The target is an N-acetyltransferase from Candidatus Ornithospirochaeta.

Target sequence: MIIRDATEKDAAAIASIFRYYVEETAISFEYEAPTDEAMRRKIIESANHLPYLVAEENNRILGYVYAHPFSQREAYRISAEVTIYLDKDCTGKGIGKALYEELERRLSGTEVRNLYAIVMYPGYGSIEFHEKMGYKTVGKLTDCGMKFGKLWSVVYMEKKL

Starting binder, a 92-residue minibinder: GKYEKAKELAAIFDEMVEAGYSSGQIYYYFSDYTLKDVEEAIKEVKAILKEDPDNEEAQEVLDFLRELKMAKLQFVTFGLDPEKDGLLQPSN

The predicted pose of the binder on its target:
């Protein structure tokens, strides 16, 4: 398994991973998954700013992680939101940890000092995973999203670099 | 069928949530009811709701199955083991 920068050639695989979470779960609040082309543009744009990484094994993308500015306002340039998704069929042997560790290594050369993850509440394992990665819950937004005719909550989790 | 078993499990899940059980405790308890079982049950419940959209019991079962599906996905893909990772403590 290797962790590397995503390229536009990864767009279809990344979109396919994300599409499952969009269509089959409330883990993403998106209603419609991006097209392969929309994903390709997102990867190209991100490559010029903050890391966008994939985990690859045997020419298969197992998951991805990326960071983006917490806000477009310049005062927030030291804070990034992070997003991670793993292939639904992945067996989970440290892939999420490897992705987050490499992301943090890449960010150590930037001015980013604060990481924020927005995690479904209850996290169904994701809160626990982020806690293992050194994040802690700093706020809860109760019933802040609607999907599948039901209200869902999130927590903001924070890691200081 | 998968629906009848899912109804039984939904009641247990509701009791565990009411009692303050953590996601790890819930995942551990339901480990024998696999992701495949959950997906098959969702198909059965959706078929029931297609013919009877106002069936509140079936909707509650679907809500439970979606929550259990999310737990199974996240625990498995992140490689979490409730016992090894210390996740069998109750929520407070």
């Amino acid at each position: 398994m290797i962790i590397r920068d995503a390229t536009e050639k990864d767009a279809a695989a990344i979109a396919s991973i994300f599409r499952y979470y969009v269509e089959e779960t409330a883990i993403s609040f998106e209603y419609e998954a991006p097209t392969d082309e929309a994903m390709r543009r997102k990867i190209i744009e991100s490559a010029n700013h903050l890391p966008y990484l994939v985990a690859e094994e045997n020419n298969r993308i197992l998951g991805y992680v990326y960071a983006h500015p917490f806000s477009q306002r310049e005062a927030y340039r030291i804070s990034a939101e992070v997003t991670i998704y793993l292939d639904k069929d992945c067996t989970g042997k440290g892939i999420g940890k490897a992705l987050y560790e490499e992301l943090e290594r890449r960010l150590s050369g930037t001015e980013v000092r604060n990481l924020y993850a927005i995690v479904m509440y209850p996290g169904y394992g994701s809160i626990e995973f982020h806690e293992k990665m050194g994040y802690k819950t700093v706020g809860k937004l109760t019933d802040c999203g609607m999907k599948f005719g039901k209200l869902w909550s999130v927590v903001y989790m924070e890691k200081k670099l | 069928g998968k629906y009848e078993k899912a109804k039984e499990l939904a009641a247990i899940f509701d009791e565990m949530v009411e009692a303050g059980y953590s996601s790890g405790q819930i995942y551990y308890y339901f480990s024998d009811y696999t992701l495949k079982d959950v997906e098959e049950a969702i198909k059965e419940v959706k078929a029931i709701l297609k013919e009877d959209p106002d069936n509140e019991e079936a909707q509650e079962v679907l809500d439970f199955l979606r929550e259990l599906k999310m737990a199974k996905l996240q625990f498995v893909t992140f490689g979490l083991d409730p016992e090894k990772d210390g996740l069998l403590q109750p929520s407070n």

All structures and binding effects described here were computed rather than measured, and they may be mistaken.

The first variant carried Q74F, in the binder's fourth helix, where the glutamine lay against target I27. It ranked lower than the starting design. The binder could no longer be placed on the target with confidence, so the contacts of the phenylalanine were unknown. A large, rigid ring may have been too much for the space beside this target loop.

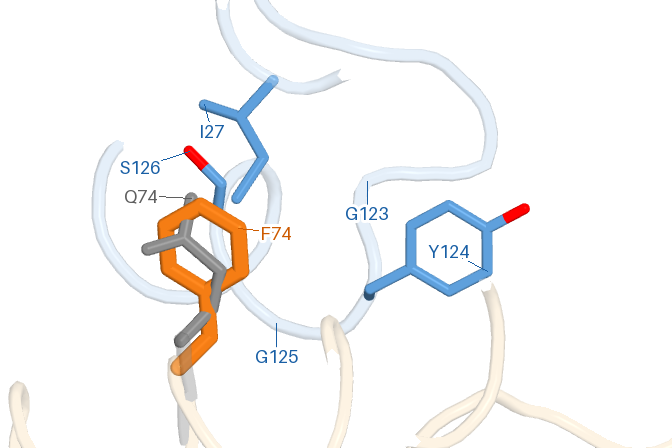
Q74F is shown with target I27 and G123 to S126, with the old side chain in gray, the new one in orange and target residues in blue. Dashes in these pictures mark polar contacts in a single prediction; the description keeps to bonds found in a majority of the models.

E67K reversed a charge on the same helix. The glutamate had packed against target Y124 and W152 and formed a salt bridge with target K150. Computed binding went down sharply, and no reliable pose emerged. A lysine here would have brought a positive charge close to K150, making repulsion a plausible cause.

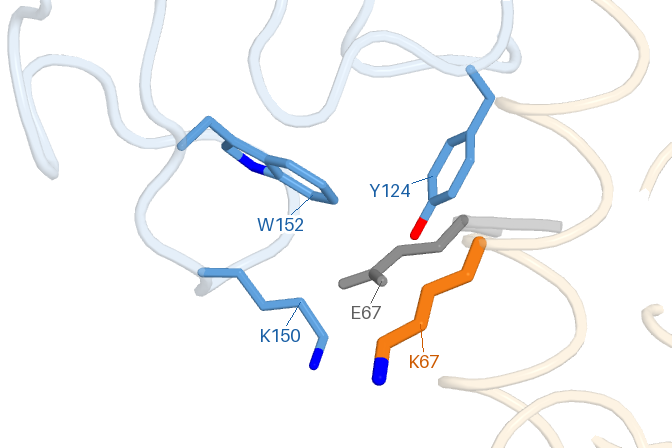
E67K is shown with target Y124, K150 and W152.

The next variant combined T77M and L80G. Binder T77 rested on target L86 and K88, while L80, in the loop after the fourth helix, touched target G125, F129 and K132. The pair underperformed badly in silico, again leaving the binder's position uncertain. Methionine might have crowded the threonine's site, and glycine removed a hydrophobic side chain while loosening the loop, but this variant could not separate the two effects.

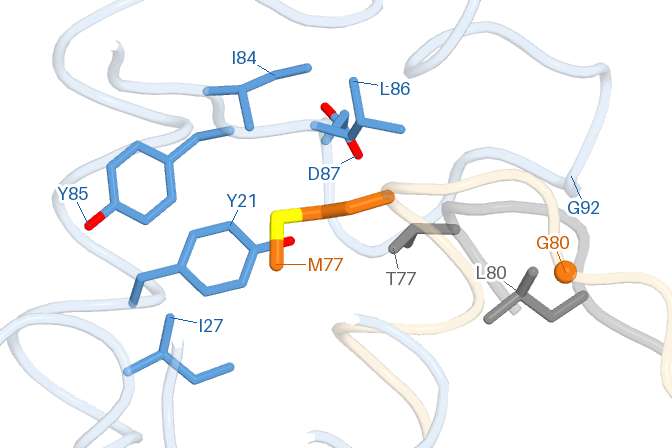
T77M and L80G are shown with target Y21, I27, I84, Y85, L86, D87 and G92.

Farther along that binder loop, L87R replaced a leucine that packed against target E128. The variant was predicted to bind much more weakly and had no dependable pose. Although arginine might seem a natural partner for glutamate, the leucine's nonpolar packing may have mattered more than a possible charge pair.

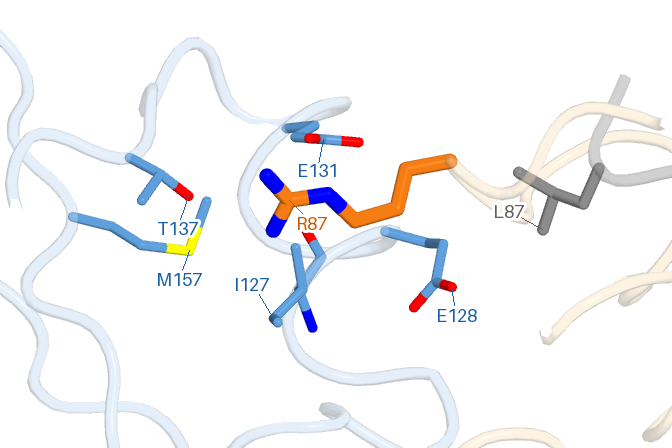
L87R is shown with target I127, E128, E131, T137 and M157, with the variant laid onto the earlier design's pose.

V76E changed a valine in the fourth helix that only grazed target C90, T91 and G92. The modelled interface improved greatly, and this variant became the working design. The glutamate packed against T91, and elsewhere binder K69 gained packing on target Y20 and binder M70 on target M120. A polar side chain may have suited this edge of the interface better than valine, though the modest contact changes did not fully explain so large a gain.

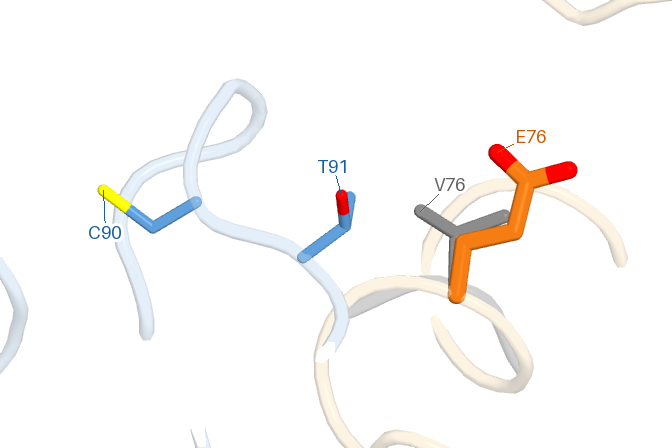
V76E is shown with target C90 and T91.

K5I and A71I were then introduced together. Binder K5, in the first helix, had no consistent contact with the target, whereas A71, in the fourth, touched target Y124. This variant outperformed the working design in silico, and both mutations were kept. I5 remained away from the target and I71 still packed on Y124, while binder S23 lost a hydrogen bond to that tyrosine's backbone. Isoleucine offered the aromatic ring more nonpolar surface than alanine, but an effect of I5 on the binder's own fold was also possible, so neither mutation could be credited alone.

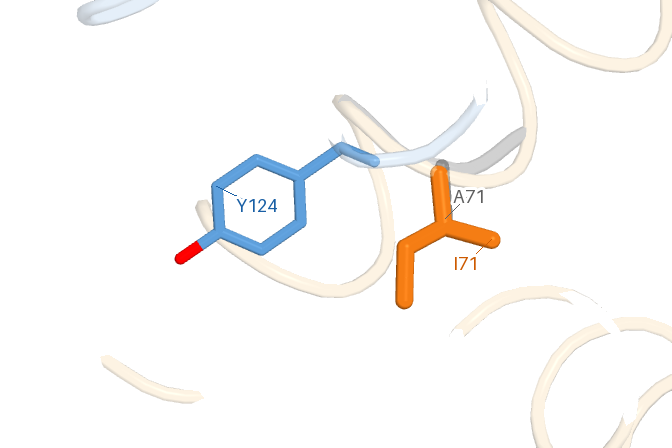
A71I is shown with target Y124.

K69L, in the fourth helix, replaced a lysine that packed against target Y20, hydrogen-bonded to it and formed a salt bridge with target E24. Computed binding went up, and the mutation joined the working design. The leucine packed on E24, and new salt bridges linked binder K46 to E24 and binder E39 to target K88. Meanwhile, binder E67 lost its bridge to target K150, and binder Q74 lost hydrogen bonds to the backbone of target G123 and Y124. The lysine was probably dispensable because K46 could take over its charge partner, leaving position 69 to a helix-favoring, nonpolar residue.

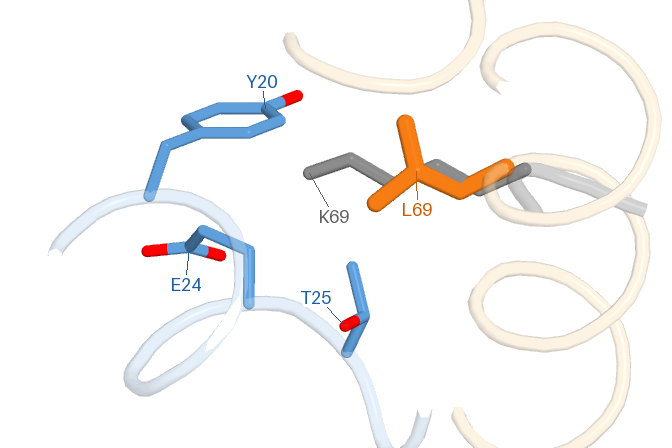
K69L is shown with target Y20, E24 and T25.

E67Q removed the charge from a binder glutamate that now packed against target Y124 and hydrogen-bonded to it. The ranking was essentially unchanged, and the working design kept E67. Glutamine, similar in size and shape, preserved both interactions. With the bridge to K150 already gone, the negative charge appeared unnecessary, although the earlier lysine result argued against a positive one.

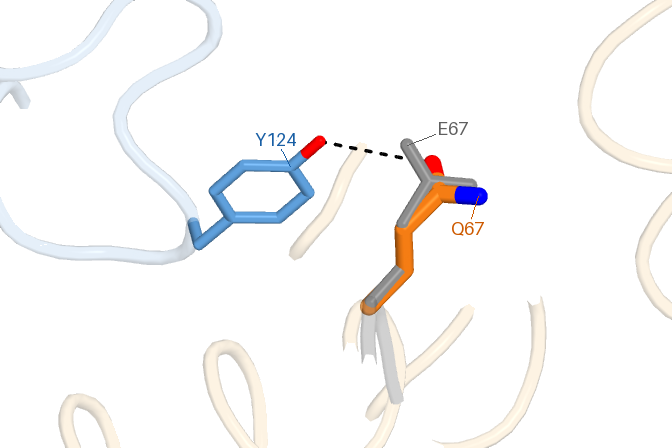
E67Q is shown with target Y124.

Another variant paired L73F with D85R. Binder L73, in the fourth helix, packed against target Y20, Y21 and K88, and binder D85, in the following loop, formed a salt bridge with target K132. The modelled interface deteriorated. F73 kept the leucine's partners and also reached target I27, but R85 made no lasting contact. Binder L69 came away from target E24, and binder Q74 traded packing on target Y124 for hydrogen bonds to the backbone there and at G123. The lost salt bridge was a plausible cause, but disruption by the larger ring could not be excluded.

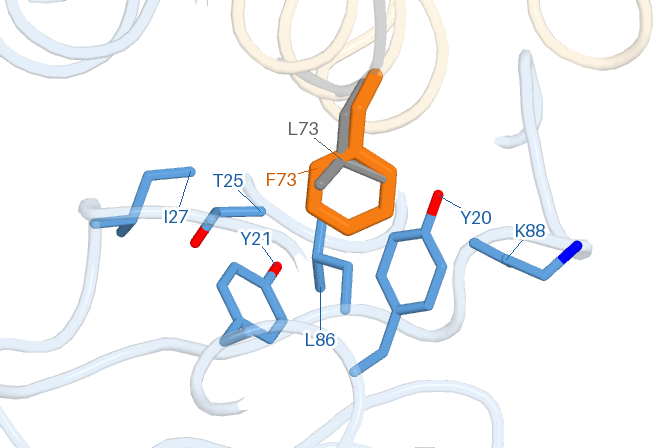
L73F is shown with target Y20, Y21, T25, I27, L86 and K88.

L80A shortened the binder loop leucine that lay against target G125 and F129. This variant ranked far below the working design. Alanine had no steady hold on the target, and new packing between binder Q74 and target S126 did not compensate. The leucine's reach toward F129 therefore seemed important, and its removal could also have accounted for the earlier result with T77M and L80G.

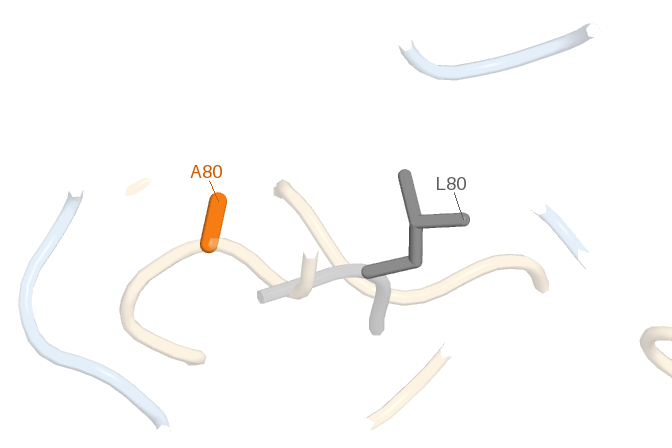
L80A is shown with the old binder laid onto the new pose, and no target residue is close enough to be drawn.

E76D trimmed a methylene group from the binder glutamate that packed on target T91. Computed binding held about level, so E76 stayed. Aspartate still touched T91, and its backbone formed a hydrogen bond with that of target G92. Since both acids served, the advantage over valine probably lay in polarity or charge rather than exact length.

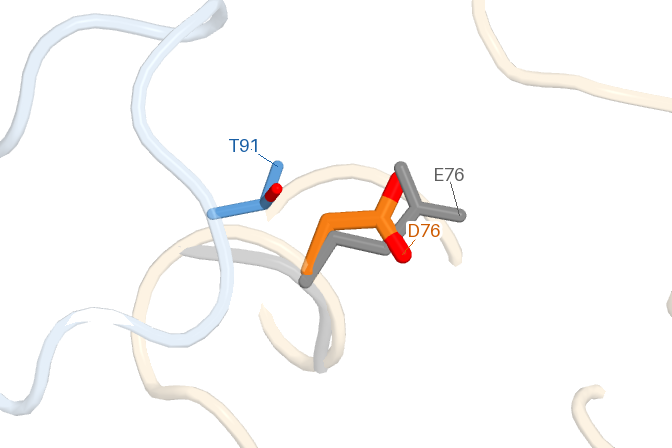
E76D is shown with target T91.

Q74T placed a short, branched side chain where the binder's glutamine packed against target I27 and Y124. The variant performed about as well in silico as the working design and was not adopted. Threonine gave up I27 but packed along target Y124, G125 and S126, apparently an even exchange.

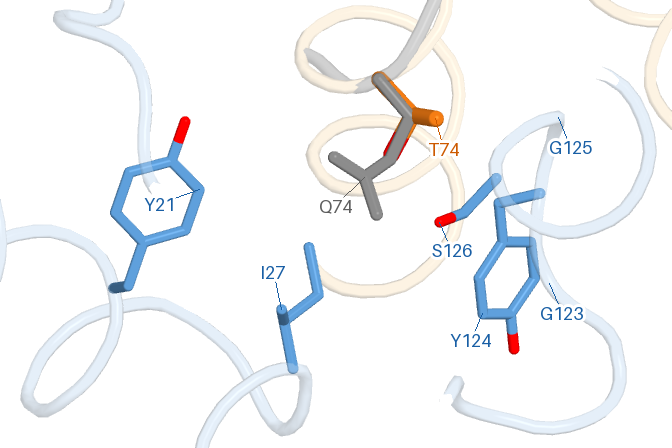
Q74T is shown with target Y21, I27 and G123 to S126.

Q74N shortened the same glutamine, still resting on target I27 and Y124, while retaining its amide. Again the ranking hardly moved, and Q74 remained. Asparagine hydrogen-bonded to the backbone of target G123 and Y124 and packed on Y124 and G125, while binder F75 lost its packing on Y124. The site thus seemed to accept several small or flexible polar residues, in contrast to the bulky phenylalanine tried in the starting design.

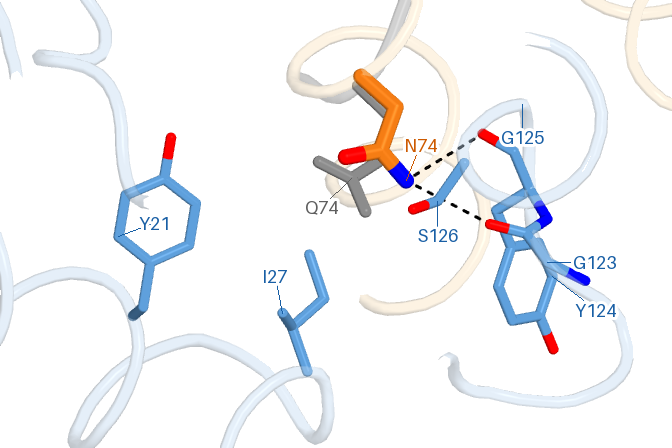
Q74N is shown with target Y21, I27 and G123 to S126.

M70L altered a methionine in the fourth helix that nestled among target T25, A26, I27, M120, Y124 and W152. The variant was predicted to bind more weakly. Leucine kept most of these neighbors but lost A26 and M120. Binder Q74 also shifted its packing from target Y124 to S126 and gained hydrogen bonds to the backbone of G123 and Y124. The longer, unbranched methionine probably filled this pocket in a way that leucine could not.

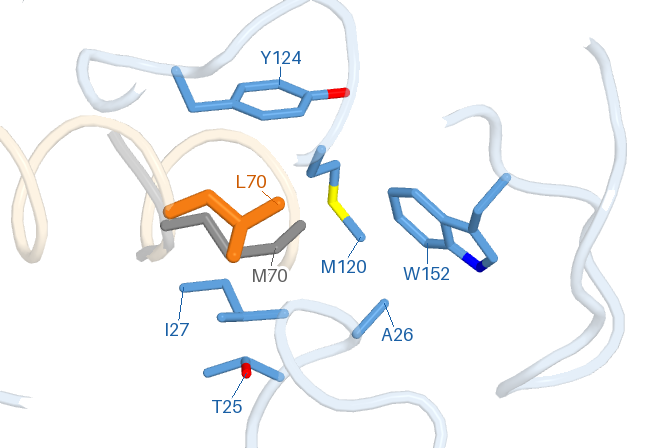
M70L is shown with target T25, A26, I27, M120, Y124 and W152.

F78G removed the ring that the end of the binder's fourth helix pressed against target I84, L86, S126 and F129. Computed binding went down. Glycine only brushed F129, although binder Q74 picked up contacts with target G125 and S126. The likely cost was a largely hydrophobic patch left uncovered, perhaps compounded by glycine's tendency to weaken helices.

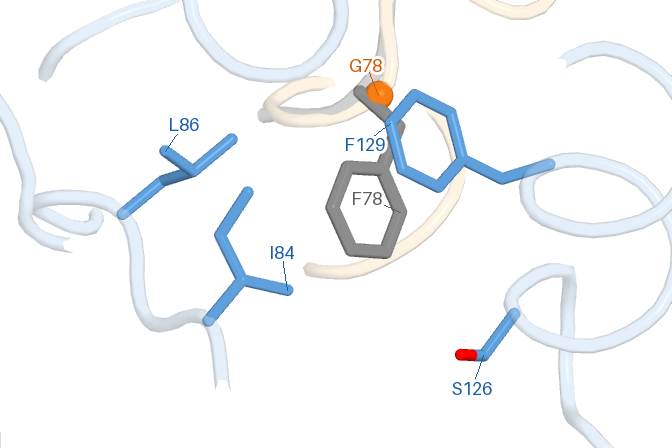
F78G is shown with target I84, L86, S126 and F129.

The best design overall carried K5I, K69L, A71I and V76E. It ranked far higher than the starting binder, and its interface was predicted with confidence.

Final sequence: GKYEIAKELAAIFDEMVEAGYSSGQIYYYFSDYTLKDVEEAIKEVKAILKEDPDNEEAQEVLDFLRELLMIKLQFETFGLDPEKDGLLQPSN

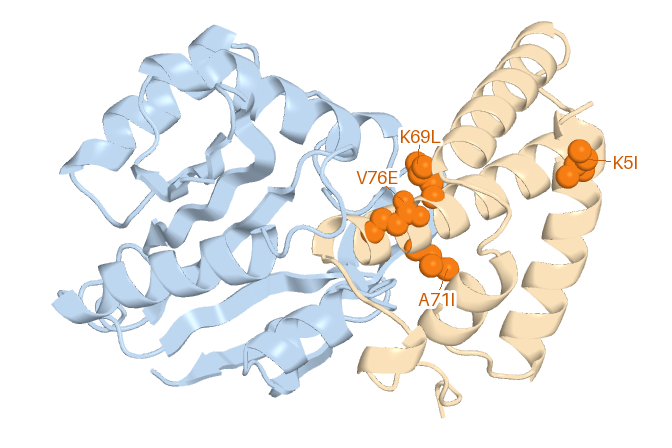
The whole final complex is shown with the target in pale blue, the binder in pale orange and the side chains that differ from the start as orange spheres.

For this target, the predictions favored an interface carried by the binder's fourth helix and the loop after it. The main hydrophobic anchors were methionine at 70, reaching target A26 and M120 beside Y124 and W152, phenylalanine at 78 against target I84, L86 and F129, and leucine at 80 against target G125 and F129. They also favored an acidic residue at binder position 76 near target T91, leucine over lysine at 69 near target E24, and leucine over arginine at 87 near target E128. Isoleucines at 71 and 5 were supported only as a pair, as was keeping L73 together with D85, the partner of target K132. Binder position 67 accepted glutamate or glutamine, and position 74 accepted glutamine, asparagine or threonine. The changes to avoid, on these predictions, were a positive charge at 67 or 87, a bulky ring at 74, a swap to branched leucine at 70, and cutting back the side chains at 78 or 80.